A minibinder against a PemK/MazF family toxin

The starting design is a 94-residue minibinder that lays its first strand alongside a strand of its target, a type II toxin-antitoxin system PemK/MazF family toxin from Phenylobacterium sp. All structures and binding outcomes here are computed predictions, not assay results.

Starting design: MVIEPNDELTFVFFFPDGTILVIELPPKNLPKPSEREGTLIDGDETFEKPAKVTVTYRKDGRLKGARLELPDYIASLSYDEKTGRWSMRTRRKN

Target: MALPKPDVGLVIRFNYLWRRERDQGRDNARHPRPCAIILSHRRAADGLTIVMVAPITHSAPTADEQALEIPLRVKDHLGLDDARSWVVTDEVNEFAWPGFDL

In silico complex, binder last:
């Protein structure tokens, strides 16, 4: 069995993703940020892929937020830096997979 | 998200201990719950583990949720109709 590599699709970077509705009031220039893919849906009819992602943040969760800390031992596999980070599991968003019709 | 019978669905669940599950769901028309083999990733190691999988759909074919039970873990992804938001919940059983 080949050594499994972190799947490139497990963590991706989007220029568009928000933790909250835009009512946070920030004038966010969209910044690339890591997002964990939690569902990949490949449509058989046209081959397009839709992903649902959860954002990864360096902000520790509040008591009311659902987030999981990503331990250091898996950071290299996910292509993340060593700073403490969390997957925000109640902020899941759906996007078309970028790129290319085949 | 409308799911058609031949579509492919792959879930990725993150657990509190850092383990990651990658699992392809059964075709929509299979009886539930179904047993599927998933790949658990723990740092540099991978393990194939059975999961008891239940997927629920709305009348219009949209995915409503999924619940998975593995030997050491429980995982779910669910849509909350009141808030219109999805959430993932995972835990280790011990």
């Amino acid at each position: 069995m080949a050594l499994p590599k972190p799947d490139v699709g497990l963590v991706i970077r989007f220029n568009y993703l928000w933790r909250r509705e835009r009512d946070q009031g920030r004038d966010n220039a969209r910044h690339p940020r890591p997002c964990a893919i939690i569902l990949s849906h490949r449509r058989a009819a046209d081959g397009l892929t839709i992903v649902m992602v959860a954002p990864i943040t360096h902000s520790a969760p509040t008591a009311d937020e659902q987030a999981l800390e990503i331990p250091l031992r898996v950071k290299d596999h996910l292509g993340l830096d060593d700073a403490r980070s969390w997957v925000v599991t109640d902020e899941v968003n759906e996007f078309a997979w970028p790129g290319f019709d085949l | 998200m409308v799911i058609e019978p031949n579509d492919e669905l792959t879930f990725v669940f993150f657990f509190p201990d850092g383990t990651i599950l990658v699992i392809e769901l059964p075709p929509k028309n299979l009886p539930k719950p179904s047993e599927r083999e998933g790949t658990l990733i723990d740092g540099d190691e991978t393990f194939e583990k059975p999961a008891k999988v239940t997927v629920t759909y709305r009348k219009d074919g949209r995915l409503k949720g999924a619940r998975l039970e593995l030997p050491d873990y429980i995982a779910s992804l669910s849509y909350d109709e009141k808030t219109g938001r999805w959430s993932m919940r995972t835990r280790r059983k011990n």

Binder Glu8, Thr10 and Val12 make backbone hydrogen bonds with target Arg42, Ser40 and Ile38. Binder Asp7 sits against target His41, while binder Trp86 and Met88, on the seventh strand, cover target Ile38, Met52, Thr89 and Val92. Each trial makes substitutions in the template, the best binder so far.

1. Is my colleague right that changing aspartate 7 to isoleucine and glutamate 8 to glycine weakens binding? Prediction: Yes, greatly. In the template, Asp7 hydrogen-bonds to target His41 and the Ala44 backbone, and Glu8 pairs with target Arg42. Isoleucine cannot make those side-chain bonds, and glycine may loosen the strand, but the variant has no reliable modelled placement to confirm either explanation.

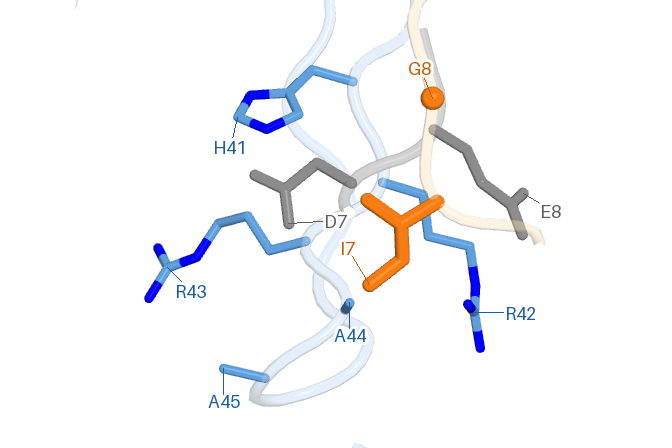
Aspartate 7 to isoleucine and glutamate 8 to glycine, overlaid on the template's pose, with old side chains gray, new ones orange and target His41 through Ala45 blue. Throughout, dashed lines are the polar contacts of just the one model drawn; the text follows the consensus of the predictions, so the two can differ.

2. Is binding up, down or flat after methionine 1 to histidine and methionine 88 to glutamine? Prediction: Flat, so the template stays. Binder His1 keeps target His41 and Ile50 but gives up Leu39, Met52 and Glu94. Binder Gln88 leaves target Ile38 yet retains the backbone bonds to Thr89. Neither methionine appears essential here.

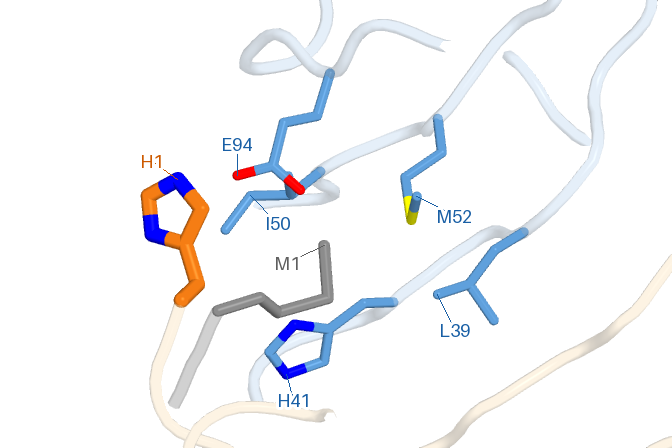
Methionine 1 to histidine, with target Leu39, His41, Ile50, Met52 and Glu94.

3. What do aspartate 7 to asparagine and threonine 90 to isoleucine do to affinity? Prediction: They lower it sharply. Binder Asn7 loses aspartate's hydrogen bonds, and binder Met1 leaves target Leu39, His41 and Met52. Binder position 90 only grazes target Leu68 either way, so the missing carboxylate is the likelier cause, though it is not tested alone.

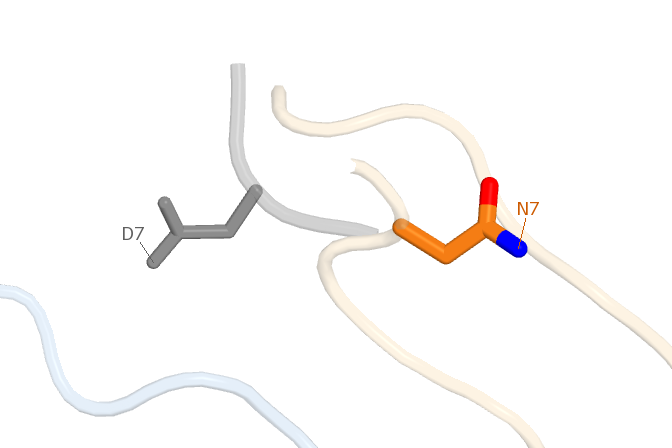
Aspartate 7 to asparagine, with the old binder overlaid on the new pose and no target residue near enough to draw.

4. Is binding gained or reduced with aspartate 7 to asparagine and leucine 9 to tryptophan? Prediction: Much reduced. The variant has no dependable modelled position. The Asp7 carboxylate is gone again, and tryptophan may be too bulky where binder Leu9 rests against target Leu39 and His41.

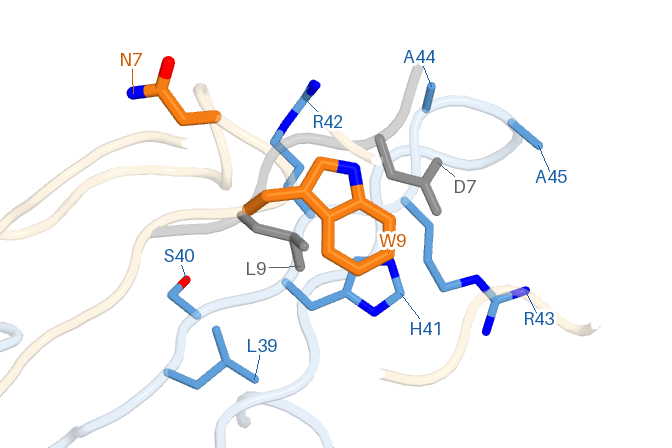
Aspartate 7 to asparagine and leucine 9 to tryptophan, overlaid on the template's pose beside target Leu39 through Ala45.

5. Do leucine 63 to phenylalanine and tryptophan 86 to leucine give better affinity than the template has? Prediction: Yes, better affinity, and both are carried forward. Binder Trp86 lies against target Met52 and Val92; its replacement meets target Thr89 and Val92, while binder Tyr79 takes over target Met52. The smaller leucine may let this largely nonpolar patch fit together better. Binder Phe63 makes no lasting target contact, but an indirect contribution remains possible.

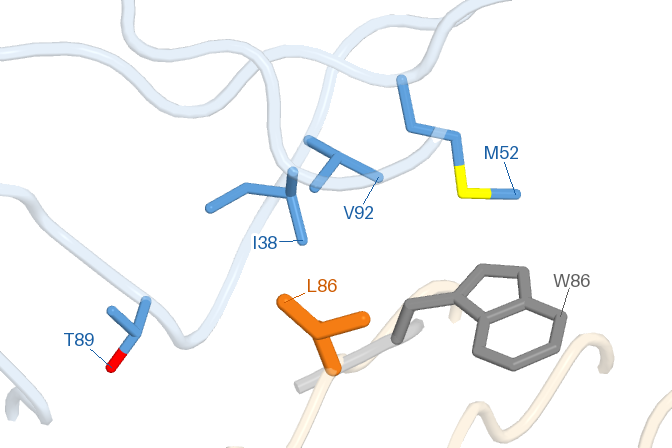
Tryptophan 86 to leucine, with target Ile38, Met52, Thr89 and Val92.

6. A colleague expects poorer binding from phenylalanine 11 to tyrosine and aspartate 17 to valine; do you agree? Prediction: Yes, far poorer. Binder Tyr11 still meets target Leu39, but binder Val17 loses the backbone hydrogen bond to target Arg73. Binder Val12 also stops resting against target Ile37 and Ile38, suggesting that the central strand sits less well.

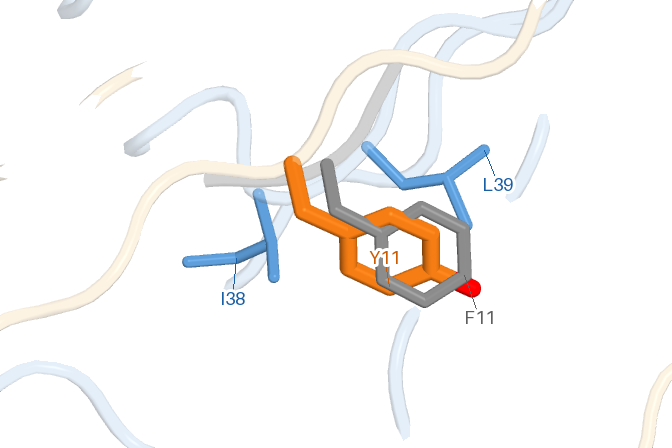
Phenylalanine 11 to tyrosine, with target Ile38 and Leu39.

7. Up, down or flat: where does binding go after tyrosine 79 to aspartate and methionine 88 to phenylalanine? Prediction: Down. Binder Phe88 keeps target Ile38 and adds Val87 and Thr89, but binder Asp79 abandons target Met52. A short, charged side chain is a poor partner for methionine, which may outweigh the added packing.

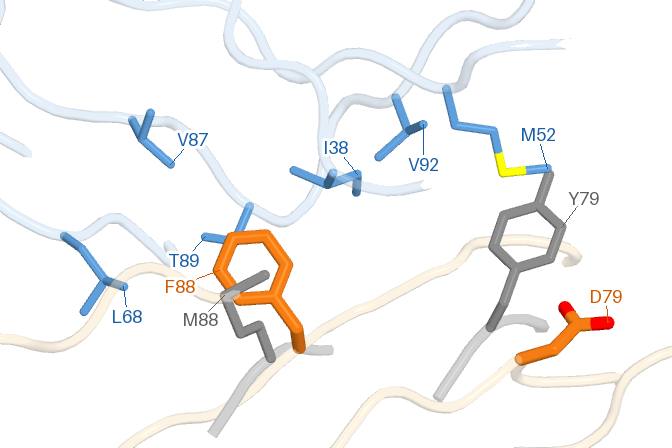
Tyrosine 79 to aspartate and methionine 88 to phenylalanine, with target Ile38, Met52, Val87 and Thr89.

8. How do glycine 18 to tryptophan and isoleucine 20 to phenylalanine affect affinity? Prediction: They lower it. Binder Trp18 settles against target Pro71 and Val74, which glycine only skims, but binder Phe20 loses isoleucine's hold on target Leu10 and Leu78. Contacts also shift along the binder's first strand, so the two rings may be displacing it.

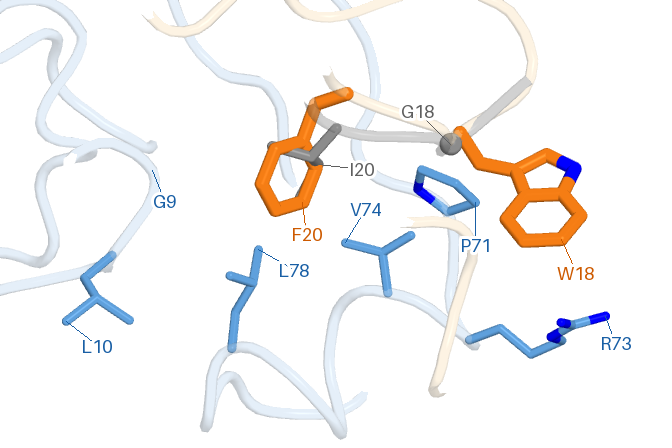
Glycine 18 to tryptophan and isoleucine 20 to phenylalanine, with target Leu10, Pro71, Val74 and Leu78.

9. Is binding gained or reduced by serine 87 to tyrosine and threonine 90 to arginine? Prediction: Greatly reduced. Binder Tyr87 reaches target Gln66, while binder Arg90 finds no stable partner. Binder Leu86 loses target Thr89 and binder Met88 loses target Ile38, so enlarging these peripheral residues may unseat their neighbours.

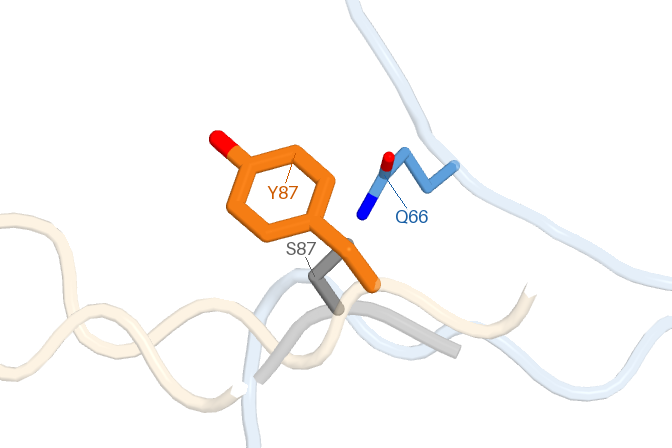
Serine 87 to tyrosine, with target Gln66.

10. Does changing aspartate 17 to tryptophan and glycine 18 to aspartate improve on the template's affinity? Prediction: No, affinity is poorer. Binder Trp17 loses the backbone bond to target Arg73, although binder Asp18 forms a salt bridge with that arginine. Binder Leu9 and Ile20 leave target Leu39 and Leu10 respectively, losses the new charge pair apparently cannot offset.

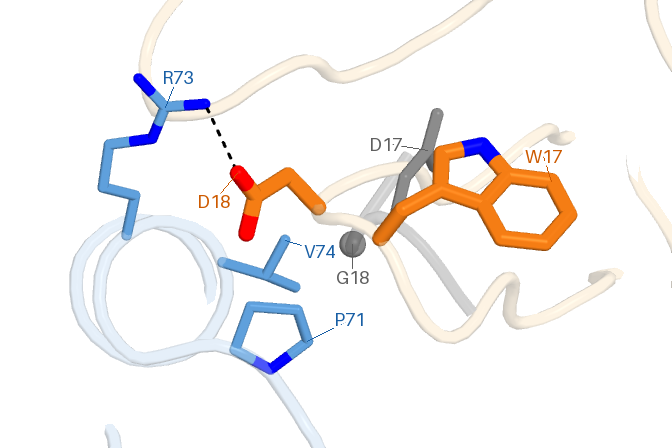
Aspartate 17 to tryptophan and glycine 18 to aspartate, with target Pro71, Arg73 and Val74.

11. Is it true, as my colleague thinks, that phenylalanine 14 to alanine and threonine 83 to valine weaken binding? Prediction: Yes, by a wide margin. Binder Phe14 covers target Ala36, Ile38 and Val87, whereas alanine merely brushes target Leu68. Uncovering that hydrophobic patch plausibly costs more than is gained from binder Val83's new backbone bond to target Arg19.

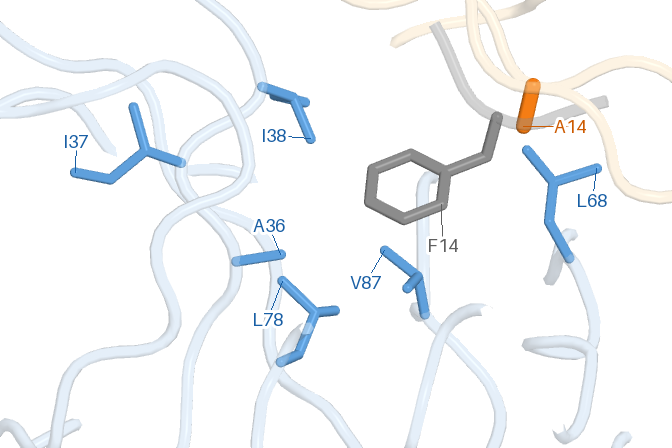
Phenylalanine 14 to alanine, with target Ala36, Ile38, Leu68 and Val87.

12. Is binding up, down or flat with isoleucine 3 to arginine and isoleucine 20 to arginine? Prediction: Flat, and neither is kept. Binder Arg3 loosens contact with target His41, and binder Arg20 with target Leu10 and Leu78. New packing of binder Thr10 and Val12 against target Val8 may compensate. Neither isoleucine seems indispensable.

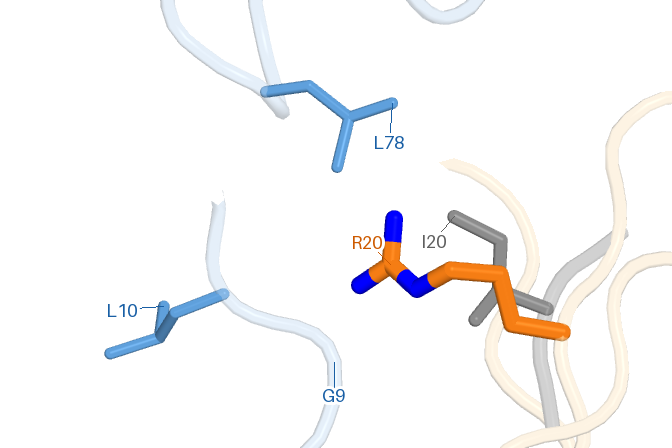
Isoleucine 20 to arginine, with target Gly9, Leu10 and Leu78.

13. What happens to affinity with threonine 10 to valine and glycine 18 to aspartate? Prediction: It falls steeply. Binder Val10 keeps the backbone bond to target Ser40 and adds packing on Lys5 and Val8, while binder Asp18 again bridges to target Arg73. Binder Leu86 loses target Thr89, but the contacts do not readily explain so large a drop.

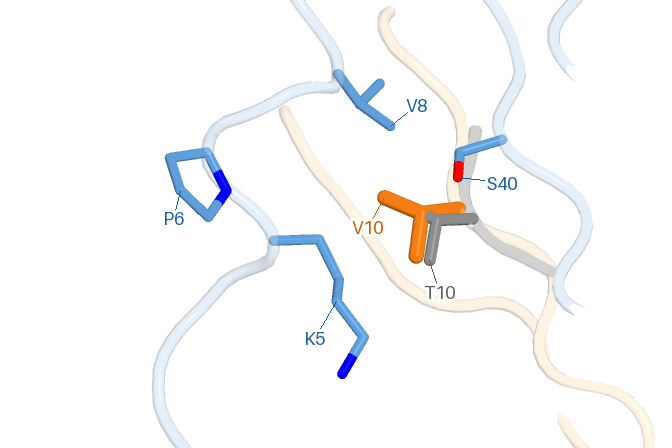
Threonine 10 to valine, with target Lys5, Pro6, Val8 and Ser40.

14. Is binding gained or reduced with isoleucine 3 to alanine and threonine 10 to isoleucine? Prediction: Gained, and this variant becomes the template. Binder Ile10 keeps the bond to target Ser40 and adds nonpolar contact with target Met1 and Pro4, while binder Ala3 scarcely reaches target His41. Binder Glu8 gains a salt bridge to target Arg42, and binder Asp44 meets target His77. The added packing and charge pairing may explain the gain, though neither substitution is tested alone.

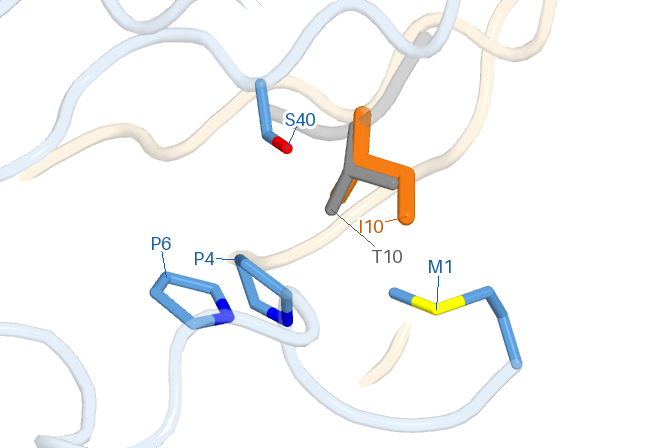
Threonine 10 to isoleucine, with target Met1, Pro4, Pro6 and Ser40.

15. Do leucine 9 to phenylalanine and serine 87 to isoleucine give higher affinity than the template's? Prediction: No, far lower. Binder Phe9 keeps target His41 but loses Leu39, and binder Ile87 stays at the fringe. Binder Glu8 loses its salt bridge and binder Leu86 leaves target Thr89, perhaps because the larger ring shifts the binder.

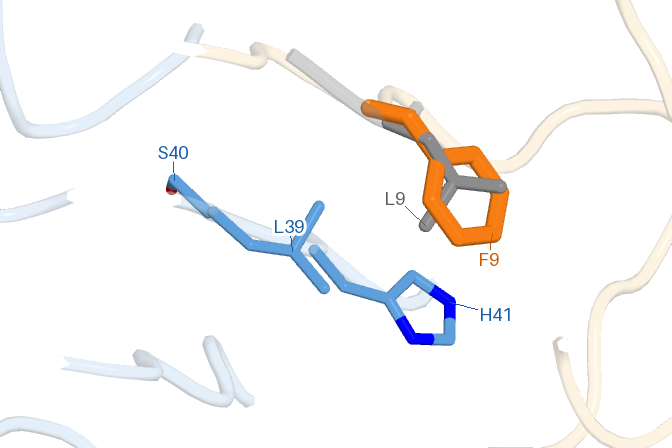
Leucine 9 to phenylalanine, with target Leu39, Ser40 and His41.

16. My colleague suspects that phenylalanine 11 to isoleucine and glycine 43 to lysine weaken binding; is that so? Prediction: Yes, severely. Binder Ile11 retains target Leu39, and binder Lys43 reaches target Leu10 and His77. However, salt bridges from binder Glu8 to target Arg42 and from binder Asp42 to target Arg73 vanish. A long, positive side chain may be unwelcome near target Arg73.

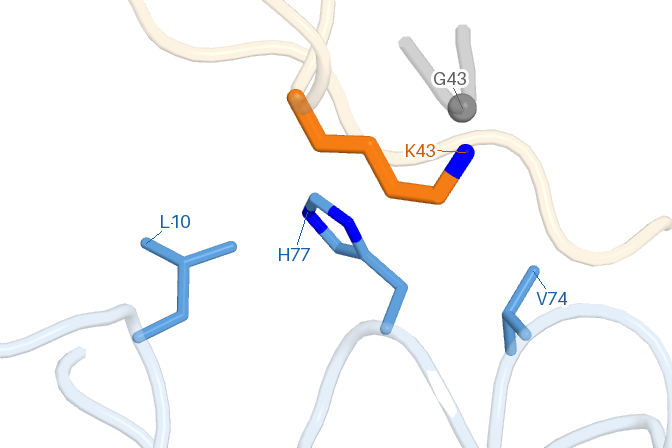
Glycine 43 to lysine, with the old binder overlaid on the new pose beside target Leu10, Val74 and His77.

17. Up, down or flat: how does binding respond to leucine 9 to alanine and phenylalanine 15 to tyrosine? Prediction: Far down. The variant cannot be placed with confidence, so any explanation is tentative. Binder Phe15 has only glancing contact with target Leu68, while alanine is probably too short to replace binder Leu9 against target Leu39 and His41.

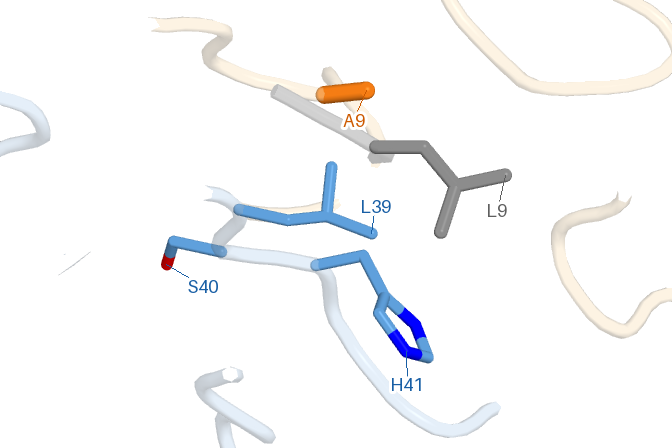
Leucine 9 to alanine, with target Leu39, Ser40 and His41.

The best design comes from trial 14 and carries isoleucine 3 to alanine, threonine 10 to isoleucine, leucine 63 to phenylalanine and tryptophan 86 to leucine. It is predicted to bind far better than the start, with a confidently modelled interface.

Final design: MVAEPNDELIFVFFFPDGTILVIELPPKNLPKPSEREGTLIDGDETFEKPAKVTVTYRKDGRFKGARLELPDYIASLSYDEKTGRLSMRTRRKN

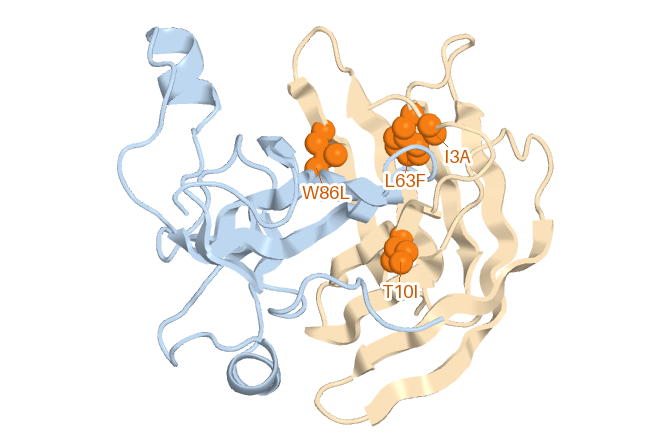
The final complex, with the target pale blue, the binder pale orange and side chains that differ from the start as orange spheres.

What does this target want from a binder? The predictions favor a strand paired with target Ile38, Ser40 and Arg42, with acidic residues at one end and hydrophobic ones along its length. On the binder, that means Asp7 for hydrogen bonds, Glu8 for a salt bridge, a medium-sized Leu9, and nonpolar Ile10, Phe11, Val12 and Phe14. They also favor a second patch, where binder Tyr79 and Leu86 cover target Met52, Thr89 and Val92, and keeping binder Asp17 and Asp42 beside target Arg73. Binder positions 1, 3, 20 and 88 tolerate some polar replacements.

The predictions disfavor replacing binder Asp7, Phe11 or Asp17, shrinking Phe14, making Leu9 larger or smaller, enlarging Ser87, and adding side chains at Gly18 or Gly43. Because substitutions come in pairs, these preferences are inferences. A new contact alone is a poor guide, since many variants gain one while losing others and are predicted to bind more weakly.